The target is the mRNA interferase HigB from Pseudomonadota, with this sequence: MHVITHARITEASQKWPHAQSALDGWYRIIKANDPKDFAAMKALFPAVDKVGKFYVFDIGGNKIRLIAVVMYKAKKVYIRHVLTHKEYDNENWKEG

The starting design is an antibody Fv, numbered sequentially along each chain: VH: EVQLVESGGGLVQPGGSLRLSCAASGFTIDDHSMHWVRQAPGKGLEWVAAIFAFWGLTYYADSVKGRFTISADTSKNTAYLQMNSLRAEDTAVYYCSRIDFEKDGIVWGQGTLVTVSS VL: DIQMTQSPSSLSASVGDRVTITCRASQDIDDILAWYQQKPGKAPKLLIYSADNLQSGVPSRFSGSRSGTDFTLTISSLQPEDFATYYCQQGYQYPFTFGQGTKVEIK

Backbone model:
């Protein structure tokens, strides 16, 4: 699938250097695969959760949450937020 | 067998240049952040620079910005530190390191000595 | 920049002693802290990663703990090979920073 955009990954990597390898790993798995639905996505990322239209990925052993919208037919993943677990639990991200 | 081997240290005059190399084996440097850390004689550790080659991300300590350039050649699995406009305070052992905060994620080389002296 | 204030700067101890070394971060760094041991002429050796995880092959007498921004390395029963300098390091944000070191000396 195609990731929209790389800038979200590089910005997060600058903010959280300790998550750089995990973000890279997430990107490489997404780039190399074309899952058809949530069940296929969960096979790739067993800890992924779906909250309404949002996919919530666990990055770096529960340090970072990557929140995306997935367009399966278009084979695109739109990164909406990259948050700490504290920011994620605050739930303000659901408003954007 | 994860290993990092530094080379290229030596004696250089102030204002001179030197390039350090860090040859990696047992892993691909493209997938990791690679770091240079230095230690002046009898002093503590100082982080110098980092690169994540796949993303084209580089970072520098303020003390070396504009003088040092970190780079990588992924085809040779080697990171580099180009050091220009060297000063006496740059005299140190330079370590190459992979620094990931996860199990077995932190690896150090043996270090290479750089001496900046007239 | 994040300052890592390490104490003490040095200590003298006997074989079998319990030794504690502390690092305080100037701001929140989560648990993104490593402890290293360094002997003269050698590279730093990783002891503890992510505040309290023991590195593979490191003796169980070493442990790490965290309370807020205060981090502690403990050696439960000091051995002859443990006389070295110890450093903490944060990896939470660039520039990465180290404590100034703690030299553990015999007697």
């Amino acid at each position: 699938m195609h990731v929209i955009t790389h800038a979200r990954i590089t910005e997060a990597s600058q903010k959280w250097p300790h998550a750089q390898s995990a973000l890279d790993g997430w990107y490489r798995i997404i780039k190399a695969n074309d899952p058809k639905d949530f069940a296929a996505m969960k096979a790739l990322f067993p800890a992924v959760d779906k909250v309404g239209k949002f996919y919530v990925f666990d990055i770096g052993g529960n340090k970072i949450r990557l929140i995306a919208v997935v367009m399966y037919k278009a084979k695109k993943v739109y990164i909406r937020h990259v948050l700490t677990h504290k920011e994620y639990d605050n739930e303000n991200w659901k408003e954007g | 067998e994860v290993q990092l081997v530094e080379s290229g240290g030596g004696l250089v005059q102030p204002g001179g240049s030197l390039r350090l190399s860090c040859a990696a084996s047992g892993f691909t440097i493209d997938d990791h952040s690679m770091h240079w850390v230095r230690q002046a004689p009898g002093k503590g550790l100082e982080w110098v620079a980092a690169i994540f080659a796949f993303w084209g991300l580089t970072y520098y300590a303020d003390s070396v910005k504009g003088r040092f350039t970190i780079s990588a050649d992924t085809s040779k699995n080697t990171a580099y530190l180009q050091m220009n406009s060297l000063r006496a305070e740059d005299t140190a052992v330079y370590y190459c390191s992979r620094i990931d905060f996860e199990k077995d994620g932190i690896v150090w080389g043996q270090g290479t000595l750089v001496t900046v002296s007239s | 920049d994040i300052q890592m204030t390490q104490s003490p700067s040095s200590l003298s101890a006997s074989v079998g002693d319990r030794v504690t070394i502390t690092c305080r971060a100037s701001q929140d760094i989560d648990d993104i802290l490593a402890w290293y041991q360094q002997k003269p002429g050698k590279a730093p050796k990783l002891l503890i990663y992510s505040a309290d995880n023991l590195q593979s092959g490191v003796p169980s007498r070493f442990s790490g703990s965290r309370s807020g921004t205060d981090f502690t390395l403990t050696i439960s029963s000091l051995q002859p090979e443990d006389f070295a300098t110890y450093y903490c390091q944060q990896g939470y944000q660039y520039p990465f920073t180290f404590g100034q070191g703690t030299k553990v000396e015999i007697k």

Every structure and binding effect here is a computational prediction, with no experimental measurement behind it.

We begin by mutating heavy-chain phenylalanine 52 to tyrosine, heavy-chain aspartate 100 to leucine and light-chain tyrosine 92 to phenylalanine. Predicted binding is essentially unchanged. Heavy-chain Tyr52 still lies against the target's Gln20, Ser21 and Asp24, and adds a hydrogen bond to Asp24. However, heavy-chain Trp55 loses its own bond to that aspartate, and heavy-chain position 100 gives up one to the target's Ser21. Gains and losses may cancel, and the starting design remains the incumbent, our best so far.

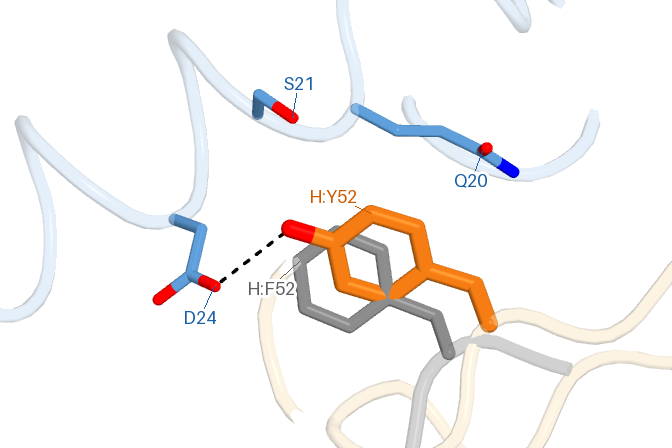
Heavy-chain phenylalanine 52 to tyrosine beside target Gln20, Ser21 and Asp24, with the old side chain gray, the new one orange and the target's residues blue. Dashes in these pictures mark polar contacts in a single prediction; the text counts only contacts that most of the models share.

The next step takes heavy-chain serine 33 to histidine, heavy-chain tryptophan 55 to glutamine and light-chain aspartate 31 to glutamine. The variant scores far below the incumbent and has no reliable bound structure. Heavy-chain Trp55 normally covers the target's His6, Ile9, Thr10 and Tyr27, a surface that a small polar amide would probably fill poorly. Light-chain position 31 also loses the charge that pairs with the target's Lys63, so we cannot single out a cause.

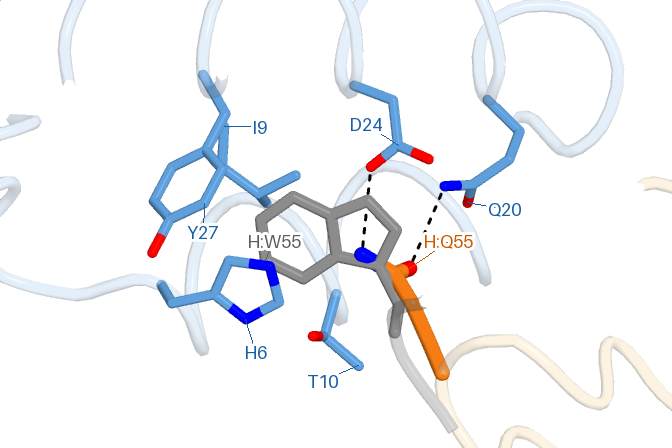
Heavy-chain tryptophan 55 to glutamine, with target His6, Ile9, Thr10, Asp24 and Tyr27.

Now we mutate heavy-chain leucine 57 to glutamate, light-chain aspartate 31 to glutamate and light-chain isoleucine 32 to phenylalanine. This is predicted to impair binding severely, and the model cannot place the antibody with confidence. Glutamate may be a poor substitute where leucine touches the target's Thr10, and phenylalanine may crowd the target's His18, where isoleucine sits.

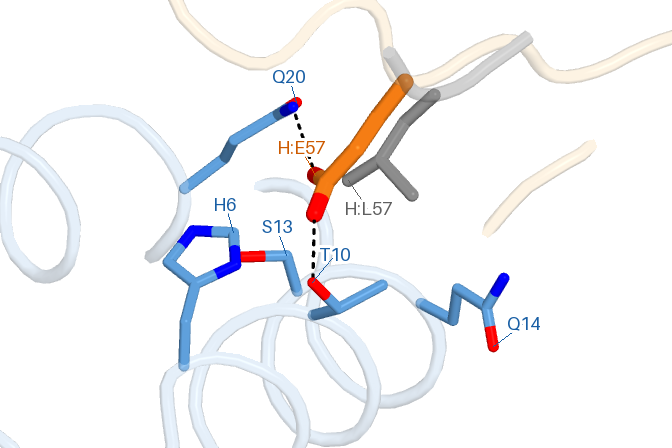
Heavy-chain leucine 57 to glutamate, near target Thr10, Ser13 and Gln14.

Heavy-chain tyrosine 59 to serine comes on its own, and it is predicted to strengthen binding. The tyrosine rests on the target's Gln14 and hydrogen-bonds to its Gln20, while serine makes no lasting contact. Light-chain Tyr94 also loses a bond to that glutamine 20. The contacts do not explain the gain, though a smaller side chain may let the neighboring loop settle better. This variant becomes the incumbent.

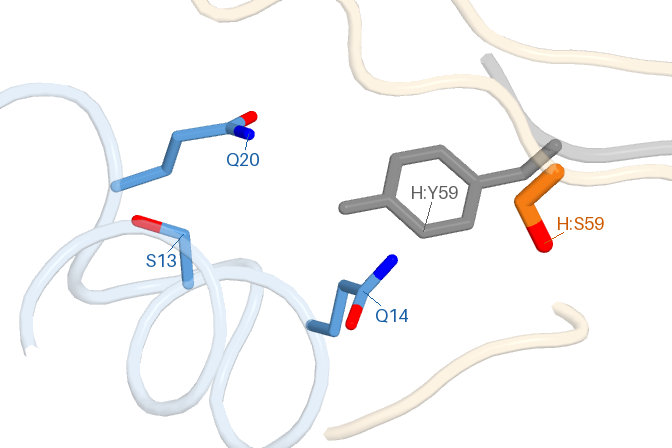
Heavy-chain tyrosine 59 to serine, with target Ser13, Gln14 and Gln20.

On this background we repeat heavy-chain phenylalanine 52 to tyrosine, heavy-chain aspartate 100 to leucine and light-chain tyrosine 92 to phenylalanine. The variant scores above the incumbent, and all three mutations are carried forward. Again heavy-chain Tyr52 gains a hydrogen bond to the target's Asp24 as heavy-chain Trp55 loses one. Light-chain Phe92 preserves both the ring contact and the backbone hydrogen bond with the target's His18, neither of which needs a hydroxyl. The same mutations were neutral earlier, so their value appears to depend on heavy-chain position 59.

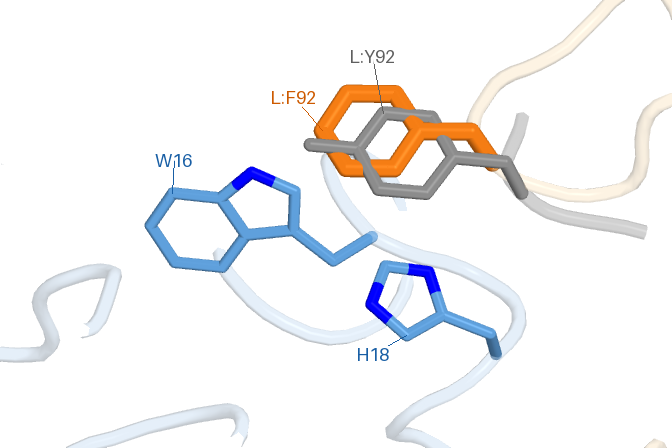
Light-chain tyrosine 92 to phenylalanine, beside target Trp16 and His18.

What about heavy-chain leucine 100 to glycine? Predicted binding stays about the same, so we keep the leucine. It only grazes the target's Ser21, and removing it sacrifices little direct contact. Elsewhere, the salt bridge from heavy-chain Asp30 to the target's Arg28 disappears without evident cost.

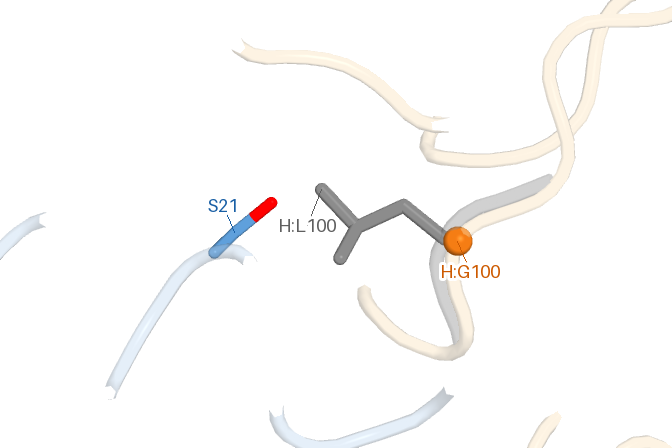
Heavy-chain leucine 100 to glycine, next to target Ser21.

Then comes heavy-chain aspartate 30 to serine, which scores level with the incumbent and is not adopted. Serine has no steady partner in place of the salt bridge to the target's Arg28. That ion pair seems to contribute little, as often happens when water competes for both charges.

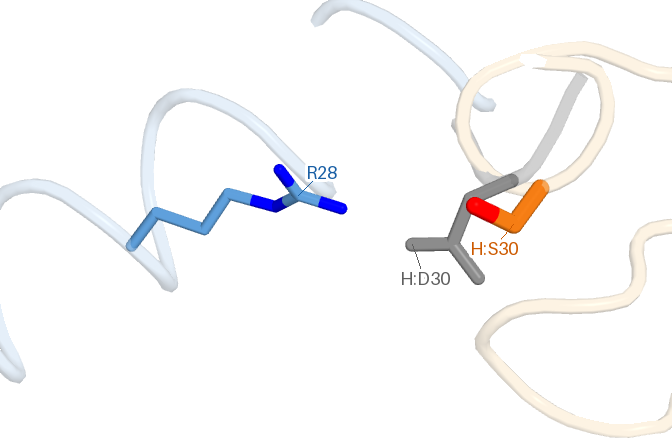
Heavy-chain aspartate 30 to serine, with target Arg28.

We turn to light-chain tyrosine 94 to aspartate. The variant is predicted to bind much more weakly. Tyrosine lies against the target's Pro17, which aspartate hardly reaches, and the backbone hydrogen bond from heavy-chain Thr58 to the target's Gln14 also goes. New contacts from heavy-chain Tyr52 and Trp55 do not compensate. Aromatic rings pack well against proline, and this single mutation suggests that a short, charged side chain cannot do that job.

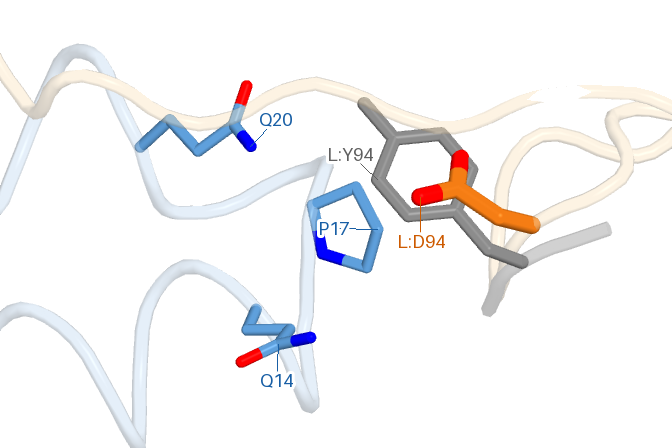
Light-chain tyrosine 94 to aspartate, with target Gln14, Pro17 and Gln20.

The following step stays in the heavy chain: aspartate 31 to serine, serine 33 to glycine and leucine 57 to valine. Together they are predicted to improve binding, and they enter the incumbent. Heavy-chain Ser31 hydrogen-bonds to the target's Asp24 and Arg28, where the old aspartate sat near Asp24's like charge. Heavy-chain Val57 contacts the target's Ser13 and Gln14 instead of Thr10, while heavy-chain Gly33, like the serine, only brushes the target's Gln20. Heavy-chain Trp55 gains packing on the target's Ser13 and a bond to its Gln20 backbone. Relieved repulsion and a closer fit are both plausible, but the credit belongs to the set.

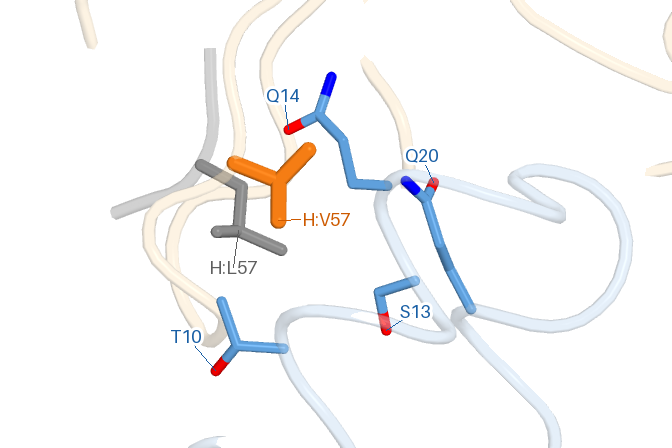
Heavy-chain leucine 57 to valine, among target Thr10, Ser13, Gln14 and Gln20.

Next we try heavy-chain tyrosine 52 to phenylalanine, heavy-chain threonine 58 to serine and light-chain tyrosine 94 to valine. Predicted binding is greatly reduced, and no dependable complex emerges. Phenylalanine cannot hydrogen-bond to the target's Asp24, but earlier designs tolerated it, and serine could in principle keep threonine's backbone bond to the target's Gln14. Suspicion therefore falls on losing the light-chain ring at the target's Pro17, though this step does not isolate it.

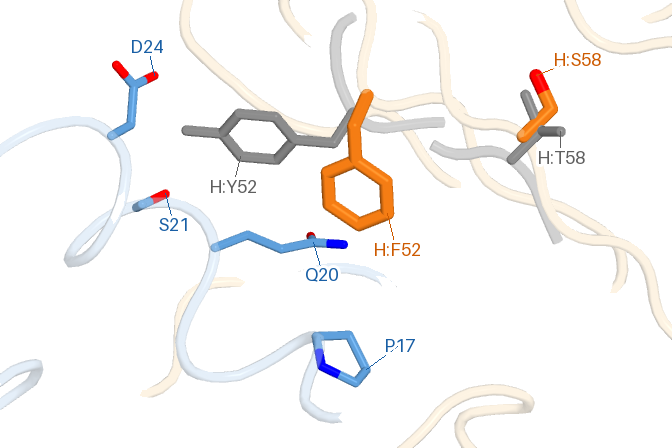
Heavy-chain tyrosine 52 to phenylalanine and threonine 58 to serine, laid onto the earlier design's pose near target Pro17, Gln20, Ser21 and Asp24.

Consider heavy-chain glycine 33 to phenylalanine, heavy-chain tyrosine 52 to lysine and light-chain aspartate 30 to asparagine. This combination is predicted to weaken binding drastically, leaving the docking uncertain. Lysine might pair with the target's Asp24, but it lacks tyrosine's flat packing surface. Phenylalanine may be too large beside the target's Gln20, and asparagine cannot keep the salt bridge to the target's Lys63.

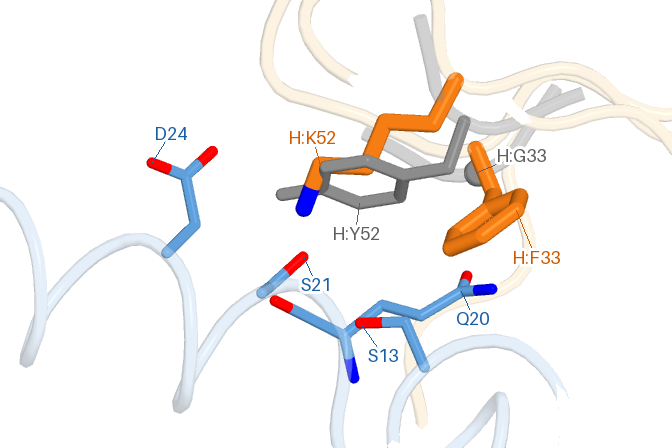
Heavy-chain tyrosine 52 to lysine and glycine 33 to phenylalanine, laid onto the earlier design's pose beside target Gln20, Ser21 and Asp24.

Another step combines heavy-chain serine 31 to glycine, heavy-chain serine 59 to lysine and light-chain glycine 91 to leucine. It scores far below the incumbent. Without a hydroxyl, heavy-chain position 31 loses its hydrogen bonds to the target's Asp24 and Arg28. The lysine packs against the target's Gln14, but heavy-chain Thr58 loses its backbone bond there. The leucine merely skims the target's His18. Added bulk apparently fails to repay the lost polar contacts.

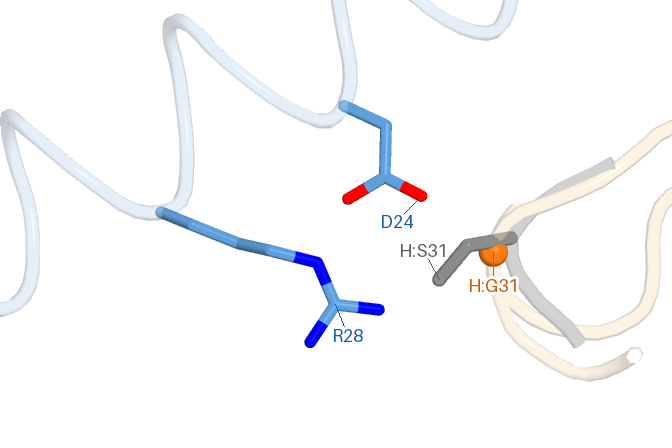
Heavy-chain serine 31 to glycine, with target Asp24 and Arg28.

We now make heavy-chain serine 59 to aspartate, light-chain glycine 91 to alanine and light-chain glutamine 93 to methionine. Predicted binding is about unchanged, and the incumbent stays. The aspartate adds a hydrogen bond to the target's Gln14. The alanine remains on the fringe of the target's Pro17 and His18, and the methionine on that of its Lys15 and Pro17. An extra hydrogen bond need not bring a net gain.

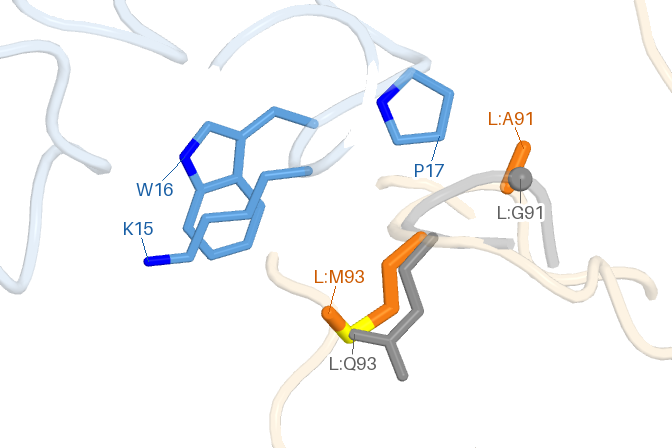
Light-chain glutamine 93 to methionine and glycine 91 to alanine, near target Lys15, Trp16 and Pro17.

With heavy-chain tyrosine 52 to methionine, heavy-chain leucine 100 to tyrosine and light-chain phenylalanine 96 to tyrosine, the antibody is predicted to bind more weakly. Methionine still touches the target's Gln20 and Asp24, but loses Ser21 and the hydrogen bond to Asp24. Heavy-chain Ser31 and Phe54 also lose their hold on that aspartate. Heavy-chain Tyr100 picks up the target's Ser21, and light-chain Tyr96 stays on its Pro17. A flexible side chain may support the surrounding contacts less well than a ring.

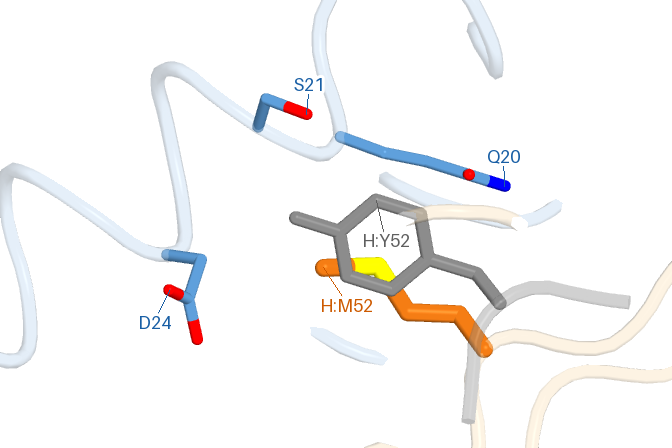
Heavy-chain tyrosine 52 to methionine, against target Gln20, Ser21 and Asp24.

Now take heavy-chain tyrosine 52 to threonine, heavy-chain tryptophan 55 to leucine and light-chain isoleucine 32 to aspartate. Predicted binding is sharply reduced, with no trustworthy arrangement of the complex. In the incumbent, the tryptophan spans the target's His6, Ile9, Ser13, Leu23, Asp24 and Tyr27, and hydrogen-bonds to Ser13 and the Gln20 backbone. Leucine is smaller and has no side-chain donor. Shrinking both rings while putting a charge against the target's His18 probably strips away too much packing.

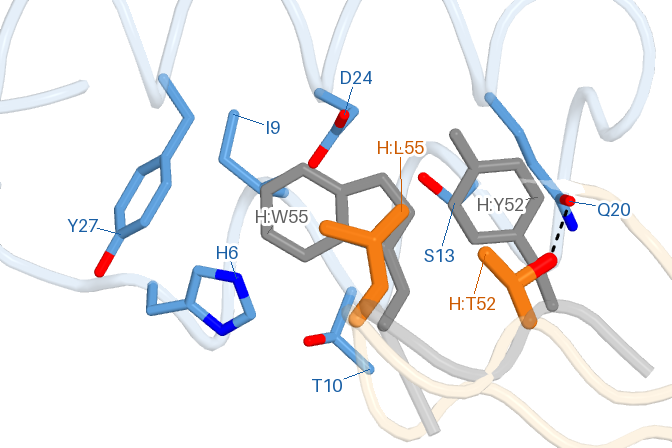
Heavy-chain tryptophan 55 to leucine and tyrosine 52 to threonine, with target His6, Ile9, Ser13, Gln20, Asp24 and Tyr27.

In the heavy chain we then mutate serine 31 to aspartate, histidine 32 to serine and tyrosine 52 to threonine. These are predicted to impair binding greatly. The aspartate forms a salt bridge with the target's Arg28 but gives up serine's bond to Asp24. The threonine packs on and hydrogen-bonds to the target's Gln20, yet no longer reaches Ser21 or Asp24, and the new serine hardly makes contact. The target's Asp24 thus loses partners, which may outweigh the new interactions.

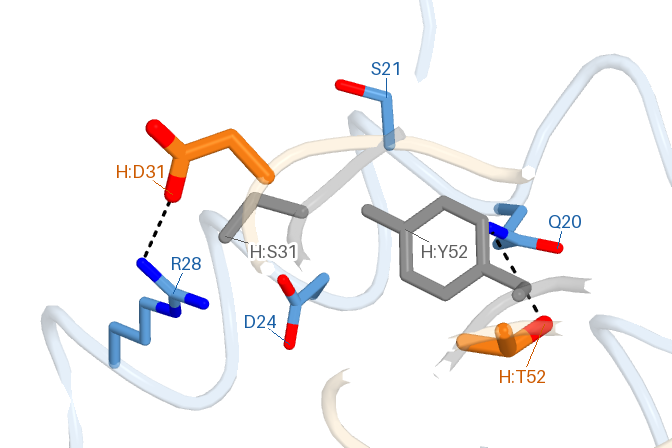
Heavy-chain tyrosine 52 to threonine and serine 31 to aspartate, with target Gln20, Ser21, Asp24 and Arg28.

Our next mutations are heavy-chain serine 59 to leucine, light-chain isoleucine 32 to tyrosine and light-chain phenylalanine 92 to histidine. The variant scores far below the incumbent, and its position on the target is unresolved. Both light-chain mutations alter residues that pack against the target's His18, making one bulkier and the other more polar. The leucine also restores bulk near the target's Gln14. Any of these could contribute.

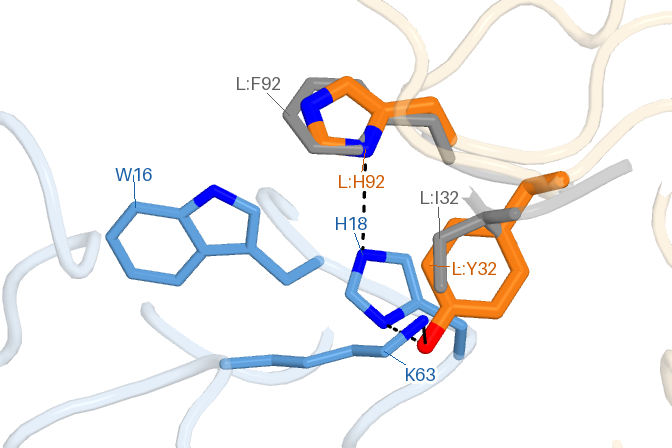
Light-chain phenylalanine 92 to histidine and isoleucine 32 to tyrosine, with target Trp16, His18 and Lys63.

The best design overall carries heavy-chain Ser31, Gly33, Tyr52, Val57, Ser59 and Leu100, together with light-chain Phe92. It is predicted to bind much more tightly than the starting design, though its modelled interface is only moderately confident.

Its sequence is: VH: EVQLVESGGGLVQPGGSLRLSCAASGFTIDSHGMHWVRQAPGKGLEWVAAIYAFWGVTSYADSVKGRFTISADTSKNTAYLQMNSLRAEDTAVYYCSRILFEKDGIVWGQGTLVTVSS VL: DIQMTQSPSSLSASVGDRVTITCRASQDIDDILAWYQQKPGKAPKLLIYSADNLQSGVPSRFSGSRSGTDFTLTISSLQPEDFATYYCQQGFQYPFTFGQGTKVEIK

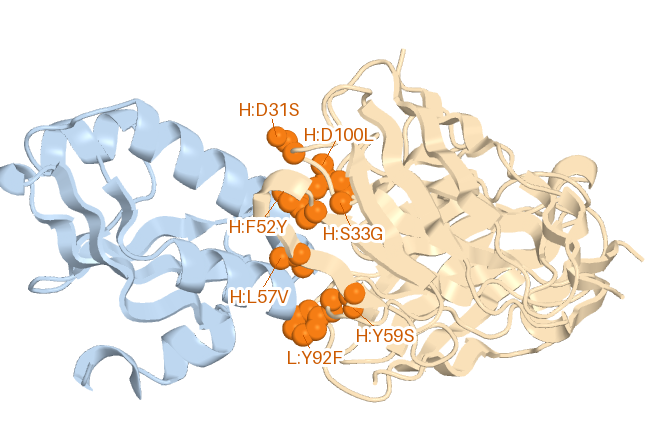
The final complex, with the target pale blue, the binder pale orange and the side chains that differ from the start as orange spheres.

So what does HigB want from a binder? The predictions favor aromatic coverage of its helical face: heavy-chain Trp55 across the patch around the target's Ile9, Leu23 and Tyr27, heavy-chain Phe54 against its Tyr27 and Arg28, and a ring at heavy-chain position 52, preferably tyrosine, over its Gln20 and Asp24. They favor a neutral hydrogen-bonding serine at heavy-chain position 31, between the target's Asp24 and Arg28. Compact residues are favored at heavy-chain positions 33, 57 and 59, with the Thr58 backbone bonded to the target's Gln14.

On the light chain, they favor Tyr94 and Phe96 against the target's Pro17, Ile32 and Phe92 against its His18, and aspartates at positions 30 and 31 facing its Lys63. Heavy-chain positions 30 and 100 appear forgiving. The predictions argue most directly against replacing light-chain Tyr94 with a short acid. Less directly, since those mutations came in groups, they argue against losing the rings at heavy-chain positions 52 and 55, adding bulk at heavy-chain position 33, or putting rings or charge at light-chain position 32.